# Side-chain swaps in a minibinder against a carboxymuconolactone decarboxylase-like protein

The site on this target, a bacterial carboxymuconolactone decarboxylase-like domain-containing protein, mixes leucines and phenylalanines with a histidine, small polar groups and an acidic loop. A binder must cover the hydrophobic surface while leaving the polar groups either a partner or access to water.

Target sequence: MKALYKESDIPEKYAELIALAVSAALKCQYCIPAHKQFALDAGATEEEIKIAVNIAAHVASGSTLFYGNEFDLELFKEGLEK

Starting 68-residue minibinder: NSSYDPNSSPFLQRESLRLTRAIANAIRLLRERGGSPARVRKQKDGLRNFVAIMAPGDPKAERILREL

Here is the predicted structure of the unmutated complex.
Amino acid sequence: MKALYKESDIPEKYAELIALAVSAALKCQYCIPAHKQFALDAGATEEEIKIAVNIAAHVASGSTLFYGNEFDLELFKEGLEK
Amino acid sequence: NSSYDPNSSPFLQRESLRLTRAIANAIRLLRERGGSPARVRKQKDGLRNFVAIMAPGDPKAERILREL
Repeated sequence: MKALYKESDIPEKYAELIALAVSAALKCQYCIPAHKQFALDAGATEEEIKIAVNIAAHVASGSTLFYGNEFDLELFKEGLEK
Repeated sequence: NSSYDPNSSPFLQRESLRLTRAIANAIRLLRERGGSPARVRKQKDGLRNFVAIMAPGDPKAERILREL
């Protein structure tokens, strides 16, 4: 069990950076300072913290542009495969 | 506000470029499958808008737009 759990586990630093990015996208005011601190405690740098937040912004901006410009989802999926 | 900065890391620049290529490929497929010139033009305008926001100043993204 411990070996299987370890193989499927996301290392703590990255798990906290993921949680931070999700917290930012959700605009969870309480989650952001907690996950920022937990990421720092797990060895994240200030630069990595900033990048995690910018990843959230990238996804939100991309989503808005895809919907707003009415790109075709099925053609886009095919375009990803090329 | 989200001080989104697409140039804040090489990772984000690469992700934006991959998306740009995928959208350009989708537009080529639309054209190949008989999409109207008006629809193709609308999609190209949409990609131009995407690049302006998500990949500003990226010469590879600009080349993709030119060759489309």

The binder meets the site with two helices and an N-terminal loop. All structures and binding outcomes here are computed, and none has been tested by experiment. Each candidate is made from and compared with the reference, the best design up to that point.

## Leucine 47 to methionine

Leu47, in the binder's second helix, only grazes target Phe71. Predicted binding is unchanged by the swap. Methionine makes the same marginal contact, and the starting design remains the reference.

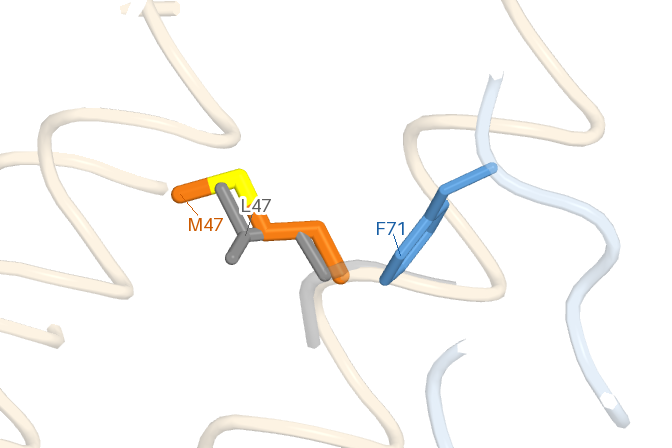
Leucine 47 to methionine beside target Phe71, with the old side chain gray, the new one orange and the target blue. The close-ups each come from a single predicted structure, whose polar contacts are dashed; some don't hold up in repeat predictions, and the text doesn't count them.

## Leucine 19 to isoleucine

In the first helix, binder Leu19 rests against target Phe76. The swap leaves predicted binding about the same and is not kept. Isoleucine reaches target Phe66 as well as Phe76, without evident benefit.

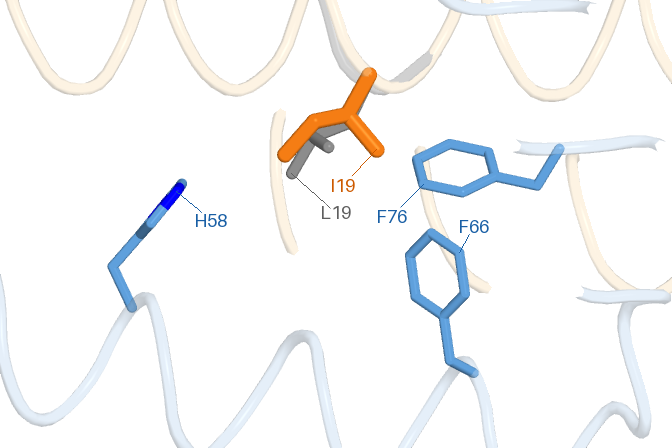
Leucine 19 to isoleucine, with target His58, Phe66 and Phe76.

## Glutamine 43 to leucine

Binder Gln43, in the second helix, hydrogen-bonds to the backbone of target Glu70 and lies against Phe71. Predicted binding holds steady, and the reference stands. Leucine keeps the ring contact but cannot form the hydrogen bond, suggesting that this bond alone is dispensable.

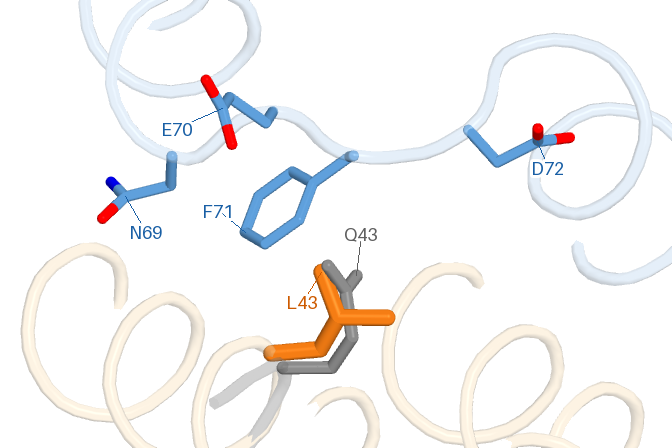
Glutamine 43 to leucine, with target Asn69, Glu70, Phe71 and Asp72.

## Glycine 46 to arginine

Gly46, in the binder's second helix, has minimal contact with target Asn69 and Phe71. With arginine, predicted binding is greatly reduced, so glycine stays.

The new side chain contacts both residues, hydrogen-bonds to the Asn69 backbone and forms a salt bridge with target Glu70. However, binder Lys42 loses its own salt bridge to Glu70, and binder Gln43 its backbone hydrogen bond. The added bulk may disturb the fit against the target loop.

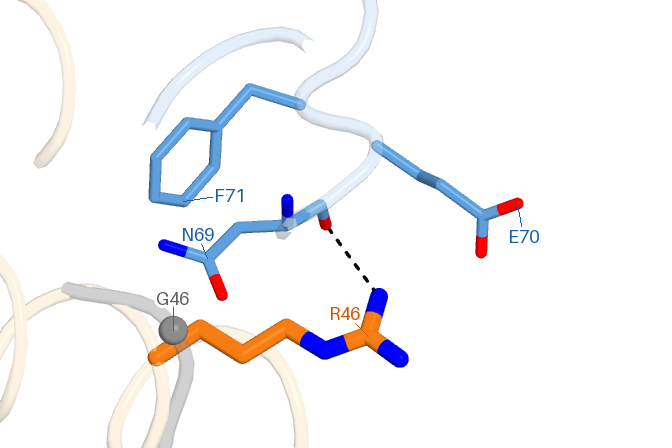
Glycine 46 to arginine, with target Asn69, Glu70 and Phe71.

## Glutamate 15 to phenylalanine

Binder Glu15, in the first helix, brushes target His58. This candidate shows no appreciable change in predicted binding and is set aside. Phenylalanine lies against His58, binder Ser16 gains a hydrogen bond to that histidine, and binder Leu19 reaches target Phe66. Loss of the backbone hydrogen bond between binder Asp5 and target Asn54 may offset these gains.

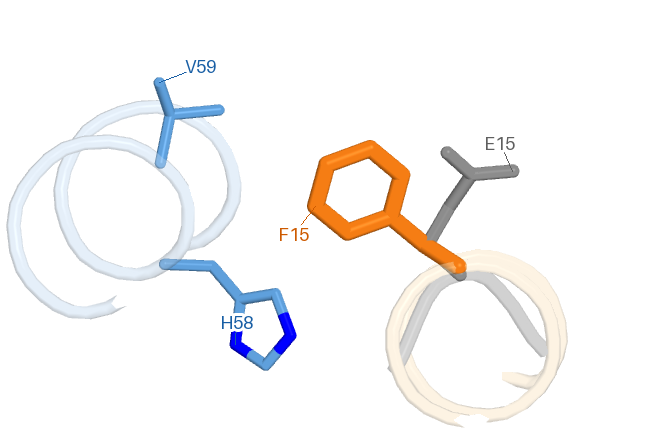
Glutamate 15 to phenylalanine, with target His58 and Val59.

## Tyrosine 4 to proline

Tyr4, in the binder's N-terminal loop, contacts target Ala57, His58 and Ser61 and hydrogen-bonds to the histidine. Predicted binding is improved, and this candidate becomes the reference.

Proline has no persistent target contact, and binder Asp5 loses its bond to target Asn54, while binder Ser16 gains one to His58. The contacts do not readily explain the gain, although proline may help by restricting the loop's conformation.

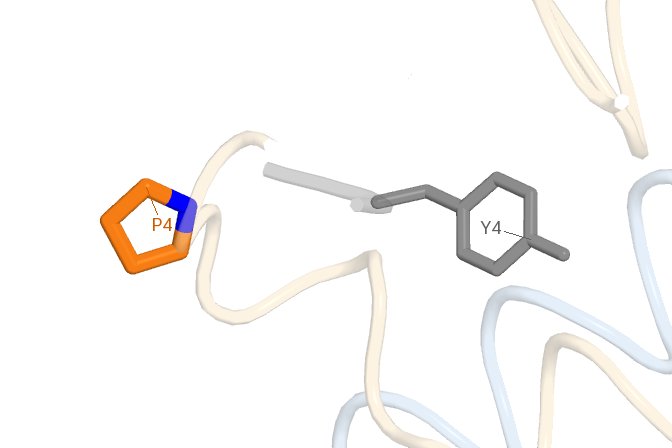
Tyrosine 4 to proline, with the old binder laid onto the new pose and no target residue near enough to draw.

## Isoleucine 23 to glutamine

From the first helix, binder Ile23 touches target Phe66, Phe71 and Phe76. The swap improves predicted binding and is carried forward with Pro4. Glutamine retains only the Phe71 contact. Why a polar residue with less contact is preferred beside this aromatic cluster is unclear.

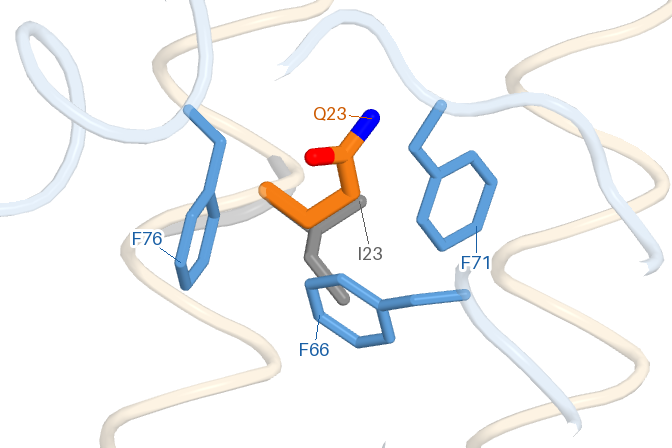
Isoleucine 23 to glutamine, with target Phe66, Phe71 and Phe76.

## Glutamate 15 to aspartate

Binder Glu15 still only skims target His58. Shortening it leaves predicted binding unchanged, and the reference is retained. Aspartate contacts and hydrogen-bonds to His58 while binder Ser16 loses its bond there, so one partner may simply replace another.

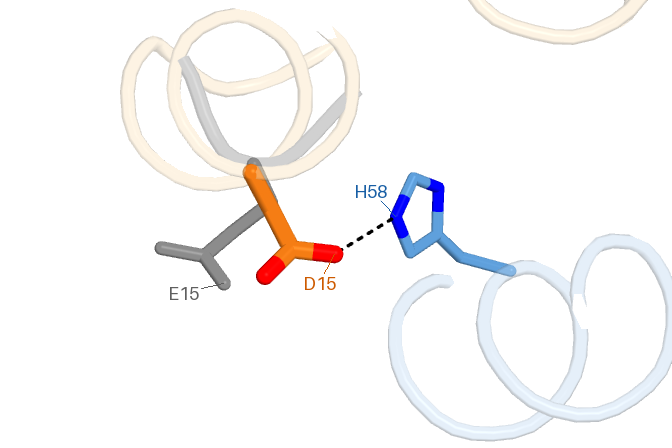
Glutamate 15 to aspartate, with target His58.

## Glutamine 43 to phenylalanine

In the reference, binder Gln43 bonds to the target's Glu70 backbone and touches Phe71. Predicted binding is sharply reduced, and the swap is dropped.

The ring loses the hydrogen bond but contacts target Phe71, Asp72 and Leu75, while binder Gln23 and Ala26 gain contacts with the aromatic cluster. Because leucine gives up the same bond without penalty, the ring's size or shape is the likelier cause.

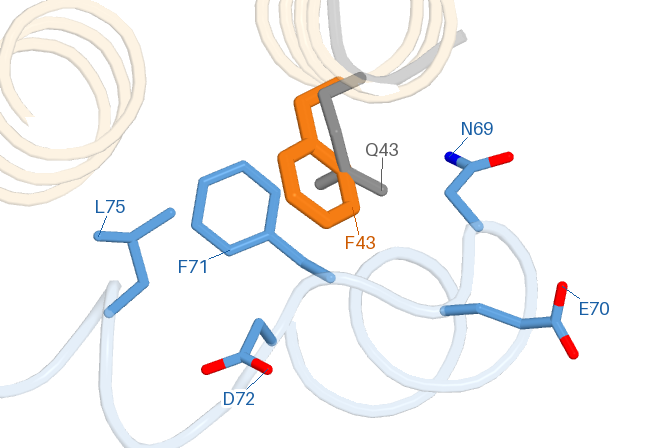
Glutamine 43 to phenylalanine, with target Asn69 through Asp72 and Leu75.

## Serine 16 to threonine, glycine 46 to aspartate and phenylalanine 50 to tryptophan

Binder Ser16, in the first helix, hydrogen-bonds to target His58. In the second, Gly46 grazes target Asn69 and Phe71, and Phe50 sits against target Leu65 and Phe66. Together the swaps greatly reduce predicted binding, and none is kept.

Thr16 preserves the hydrogen bond, Asp46 presses against Asn69 and Phe71, and Trp50 adds target Gly62 to its contacts. Binder Lys42 and Gln43 lose their links to target Glu70, as they do with Arg46. This casts suspicion on Asp46, although its effect is not isolated.

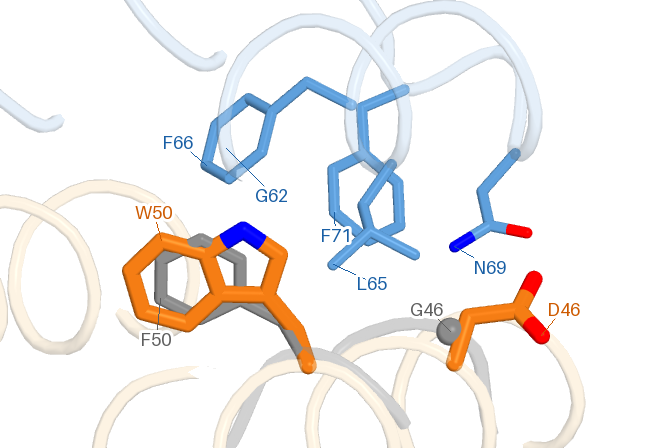
Phenylalanine 50 to tryptophan and glycine 46 to aspartate, with target Gly62, Leu65, Phe66, Asn69 and Phe71.

## Leucine 12 to glutamate, glutamate 15 to aspartate and methionine 54 to lysine

In the binder's first helix, Leu12 contacts target Asn54, Ile55 and His58, and Glu15 brushes His58. Binder Met54, in the second, covers target His58, Ser61, Gly62 and Leu65. Predicted binding is improved, and all three swaps enter the reference.

Glu12 stays against target Asn54 and His58, and Asp15 hydrogen-bonds to His58 in place of binder Ser16. Lys54 bonds to the side chain and backbone of target His58 and to Ser61, while still touching Leu65. This polar network plausibly suits the histidine's surroundings. Asp15 alone is neutral, so the gain probably needs one or both of the other swaps.

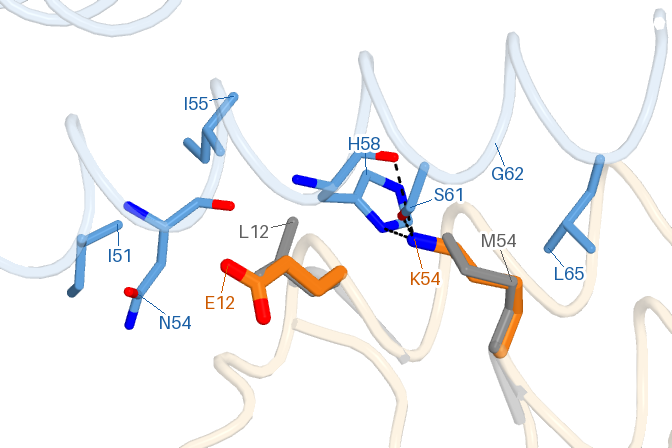
Methionine 54 to lysine and leucine 12 to glutamate, with target residues including Asn54, Ile55, His58, Ser61 and Leu65.

## Phenylalanine 50 to isoleucine

Binder Phe50 rests on target Leu65 and Phe66. Predicted binding is comparable after the swap, which is not adopted. Isoleucine keeps both contacts and adds target Phe71, while binder Gln43 loses its hydrogen bond and Lys54 some contact with target His58. An aromatic ring appears unnecessary here.

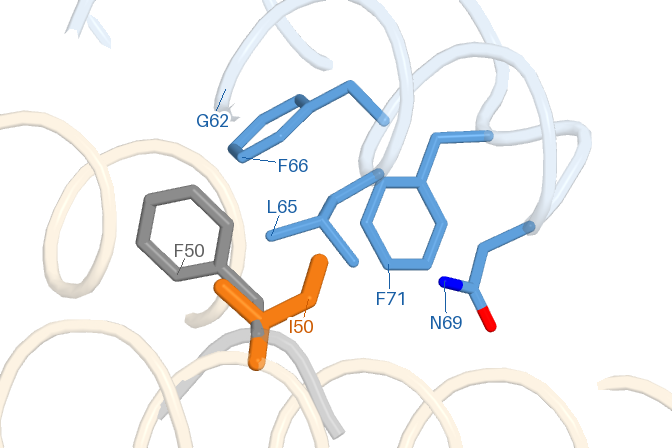
Phenylalanine 50 to isoleucine, with target Gly62, Leu65, Phe66, Asn69 and Phe71.

## Glycine 46 to glutamate

Binder Gly46 lies just within reach of target Asn69 and Phe71. Glutamate reduces predicted binding and is not retained. It contacts both residues more fully, but binder Lys42 and Gln43 again lose their hold on target Glu70. Since either charge causes this disruption, limited room is a likelier explanation than repulsion alone.

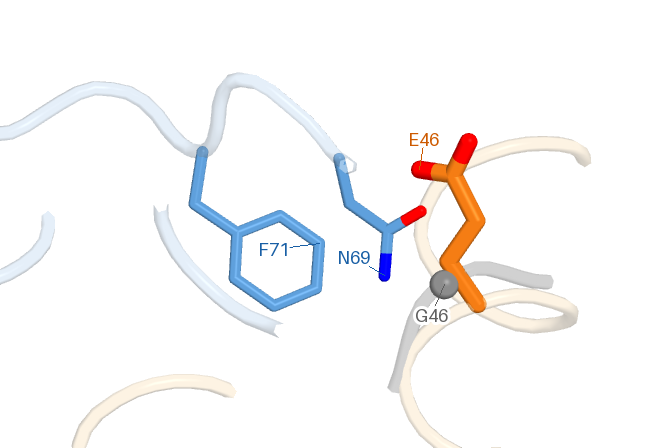
Glycine 46 to glutamate, with target Asn69 and Phe71.

## Asparagine 7 to glutamine, alanine 22 to tyrosine and asparagine 49 to threonine

Binder Asn7, in the loop, skims target Asn54, and binder Asn49, in the second helix, skims target Leu65 and Asn69. Ala22, in the first helix, nestles against target Phe76 and Leu80. The candidate has reduced predicted binding and is discarded.

Gln7 and Thr49 remain peripheral, and Tyr22 keeps alanine's partners. Binder Gln23 gains target Phe76, while binder Asn25 loses target Lys82. Tyrosine may crowd this end of the site, but the swaps' effects cannot be separated.

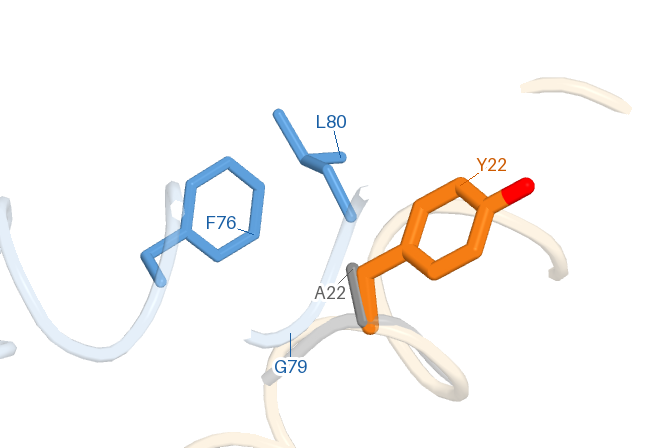
Alanine 22 to tyrosine, with target Phe76, Gly79 and Leu80.

## Isoleucine 53 to valine

Binder Ile53, in the second helix, touches target Leu65. Predicted binding is essentially unaffected, and isoleucine stays. Valine maintains the contact, so the extra carbon seems to contribute little.

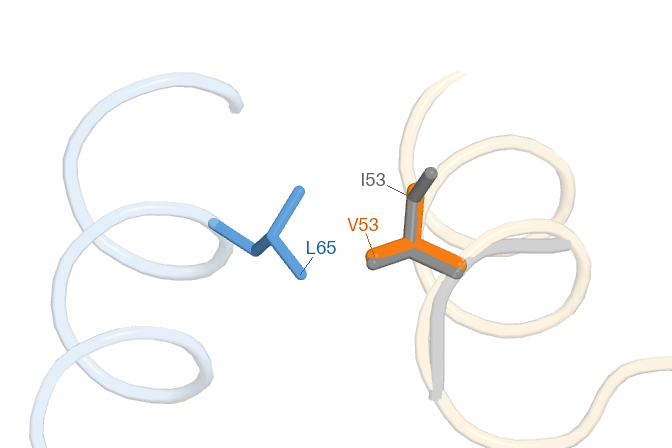
Isoleucine 53 to valine, with target Leu65.

## Glutamate 12 to asparagine, alanine 26 to tyrosine and phenylalanine 50 to glutamate

Binder Glu12 contacts target Asn54 and His58, Ala26 in the same helix meets target Leu75, and binder Phe50 covers target Leu65 and Phe66. Predicted binding is severely reduced, leaving the reference in place.

The binder cannot be placed reliably on the target, so its new contacts are unknown. A carboxylate facing hydrophobic surface at position 50 and a large ring replacing Ala26 are both plausible liabilities, but neither is tested alone.

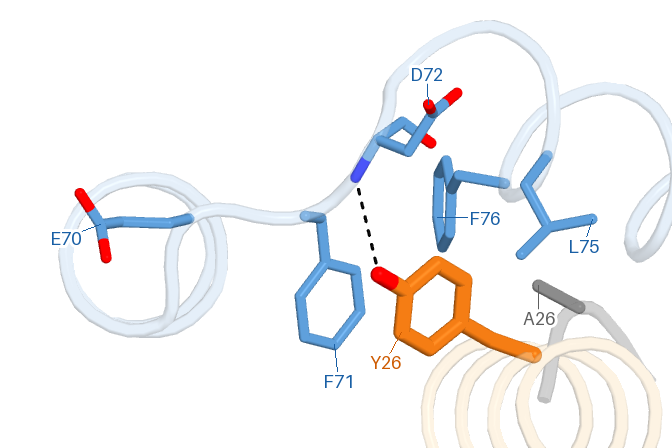
Alanine 26 to tyrosine, with target Glu70, Phe71, Asp72, Leu75 and Phe76.

## Phenylalanine 50 to valine

The swap removes the ring that binder Phe50 lays against target Leu65 and Phe66. Predicted binding is unchanged, as is the reference. Valine touches both residues and target Phe71, while binder Lys54 loses some contact with target His58. As with isoleucine, a smaller hydrophobic group seems sufficient.

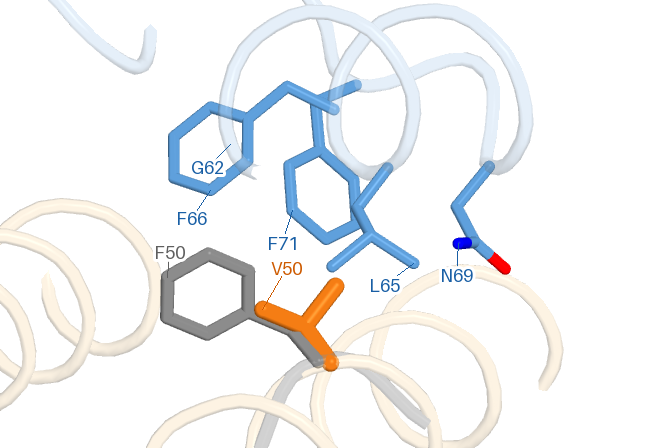
Phenylalanine 50 to valine, with target Gly62, Leu65, Phe66, Asn69 and Phe71.

## The retained swaps and what the predictions favor

The best design combines tyrosine 4 to proline, leucine 12 to glutamate, glutamate 15 to aspartate, isoleucine 23 to glutamine and methionine 54 to lysine. Its predicted binding is greatly improved over the start, and its interface is modeled with confidence.

Final sequence: NSSPDPNSSPFEQRDSLRLTRAQANAIRLLRERGGSPARVRKQKDGLRNFVAIKAPGDPKAERILREL

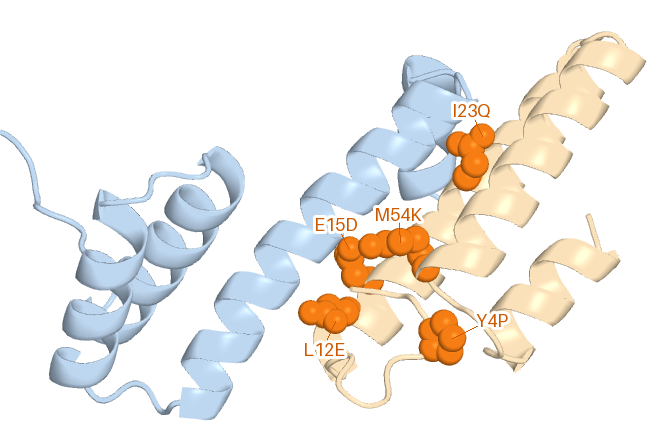
The final complex, with the target pale blue, the binder pale orange and side chains that differ from the start as orange spheres.

Around target His58 and Ser61, the predictions favor polar partners, supplied jointly by binder Glu12, Asp15 and Lys54. They also prefer proline to tyrosine at binder position 4 and glutamine to isoleucine at 23. Nonpolar binder residues cover the hydrophobic surface: Phe11 meets target Ile55, Leu19 and Ala22 meet target Phe76, Ala26 and Leu30 meet target Leu75, and positions 50 and 53 meet target Leu65. The last two tolerate side chains as small as valine. Polar links complete the interface, from binder Lys42 and Gln43 to target Glu70, binder Arg33 to target Glu78, and binder Asn25 to the target's Gly79 backbone.

The predictions disfavor replacing binder Gly46 with a charged side chain or Gln43 with phenylalanine, even though both add contact. On the weaker evidence of combined swaps, they also caution against bulky rings at binder positions 22 and 26 and an acidic residue at 50.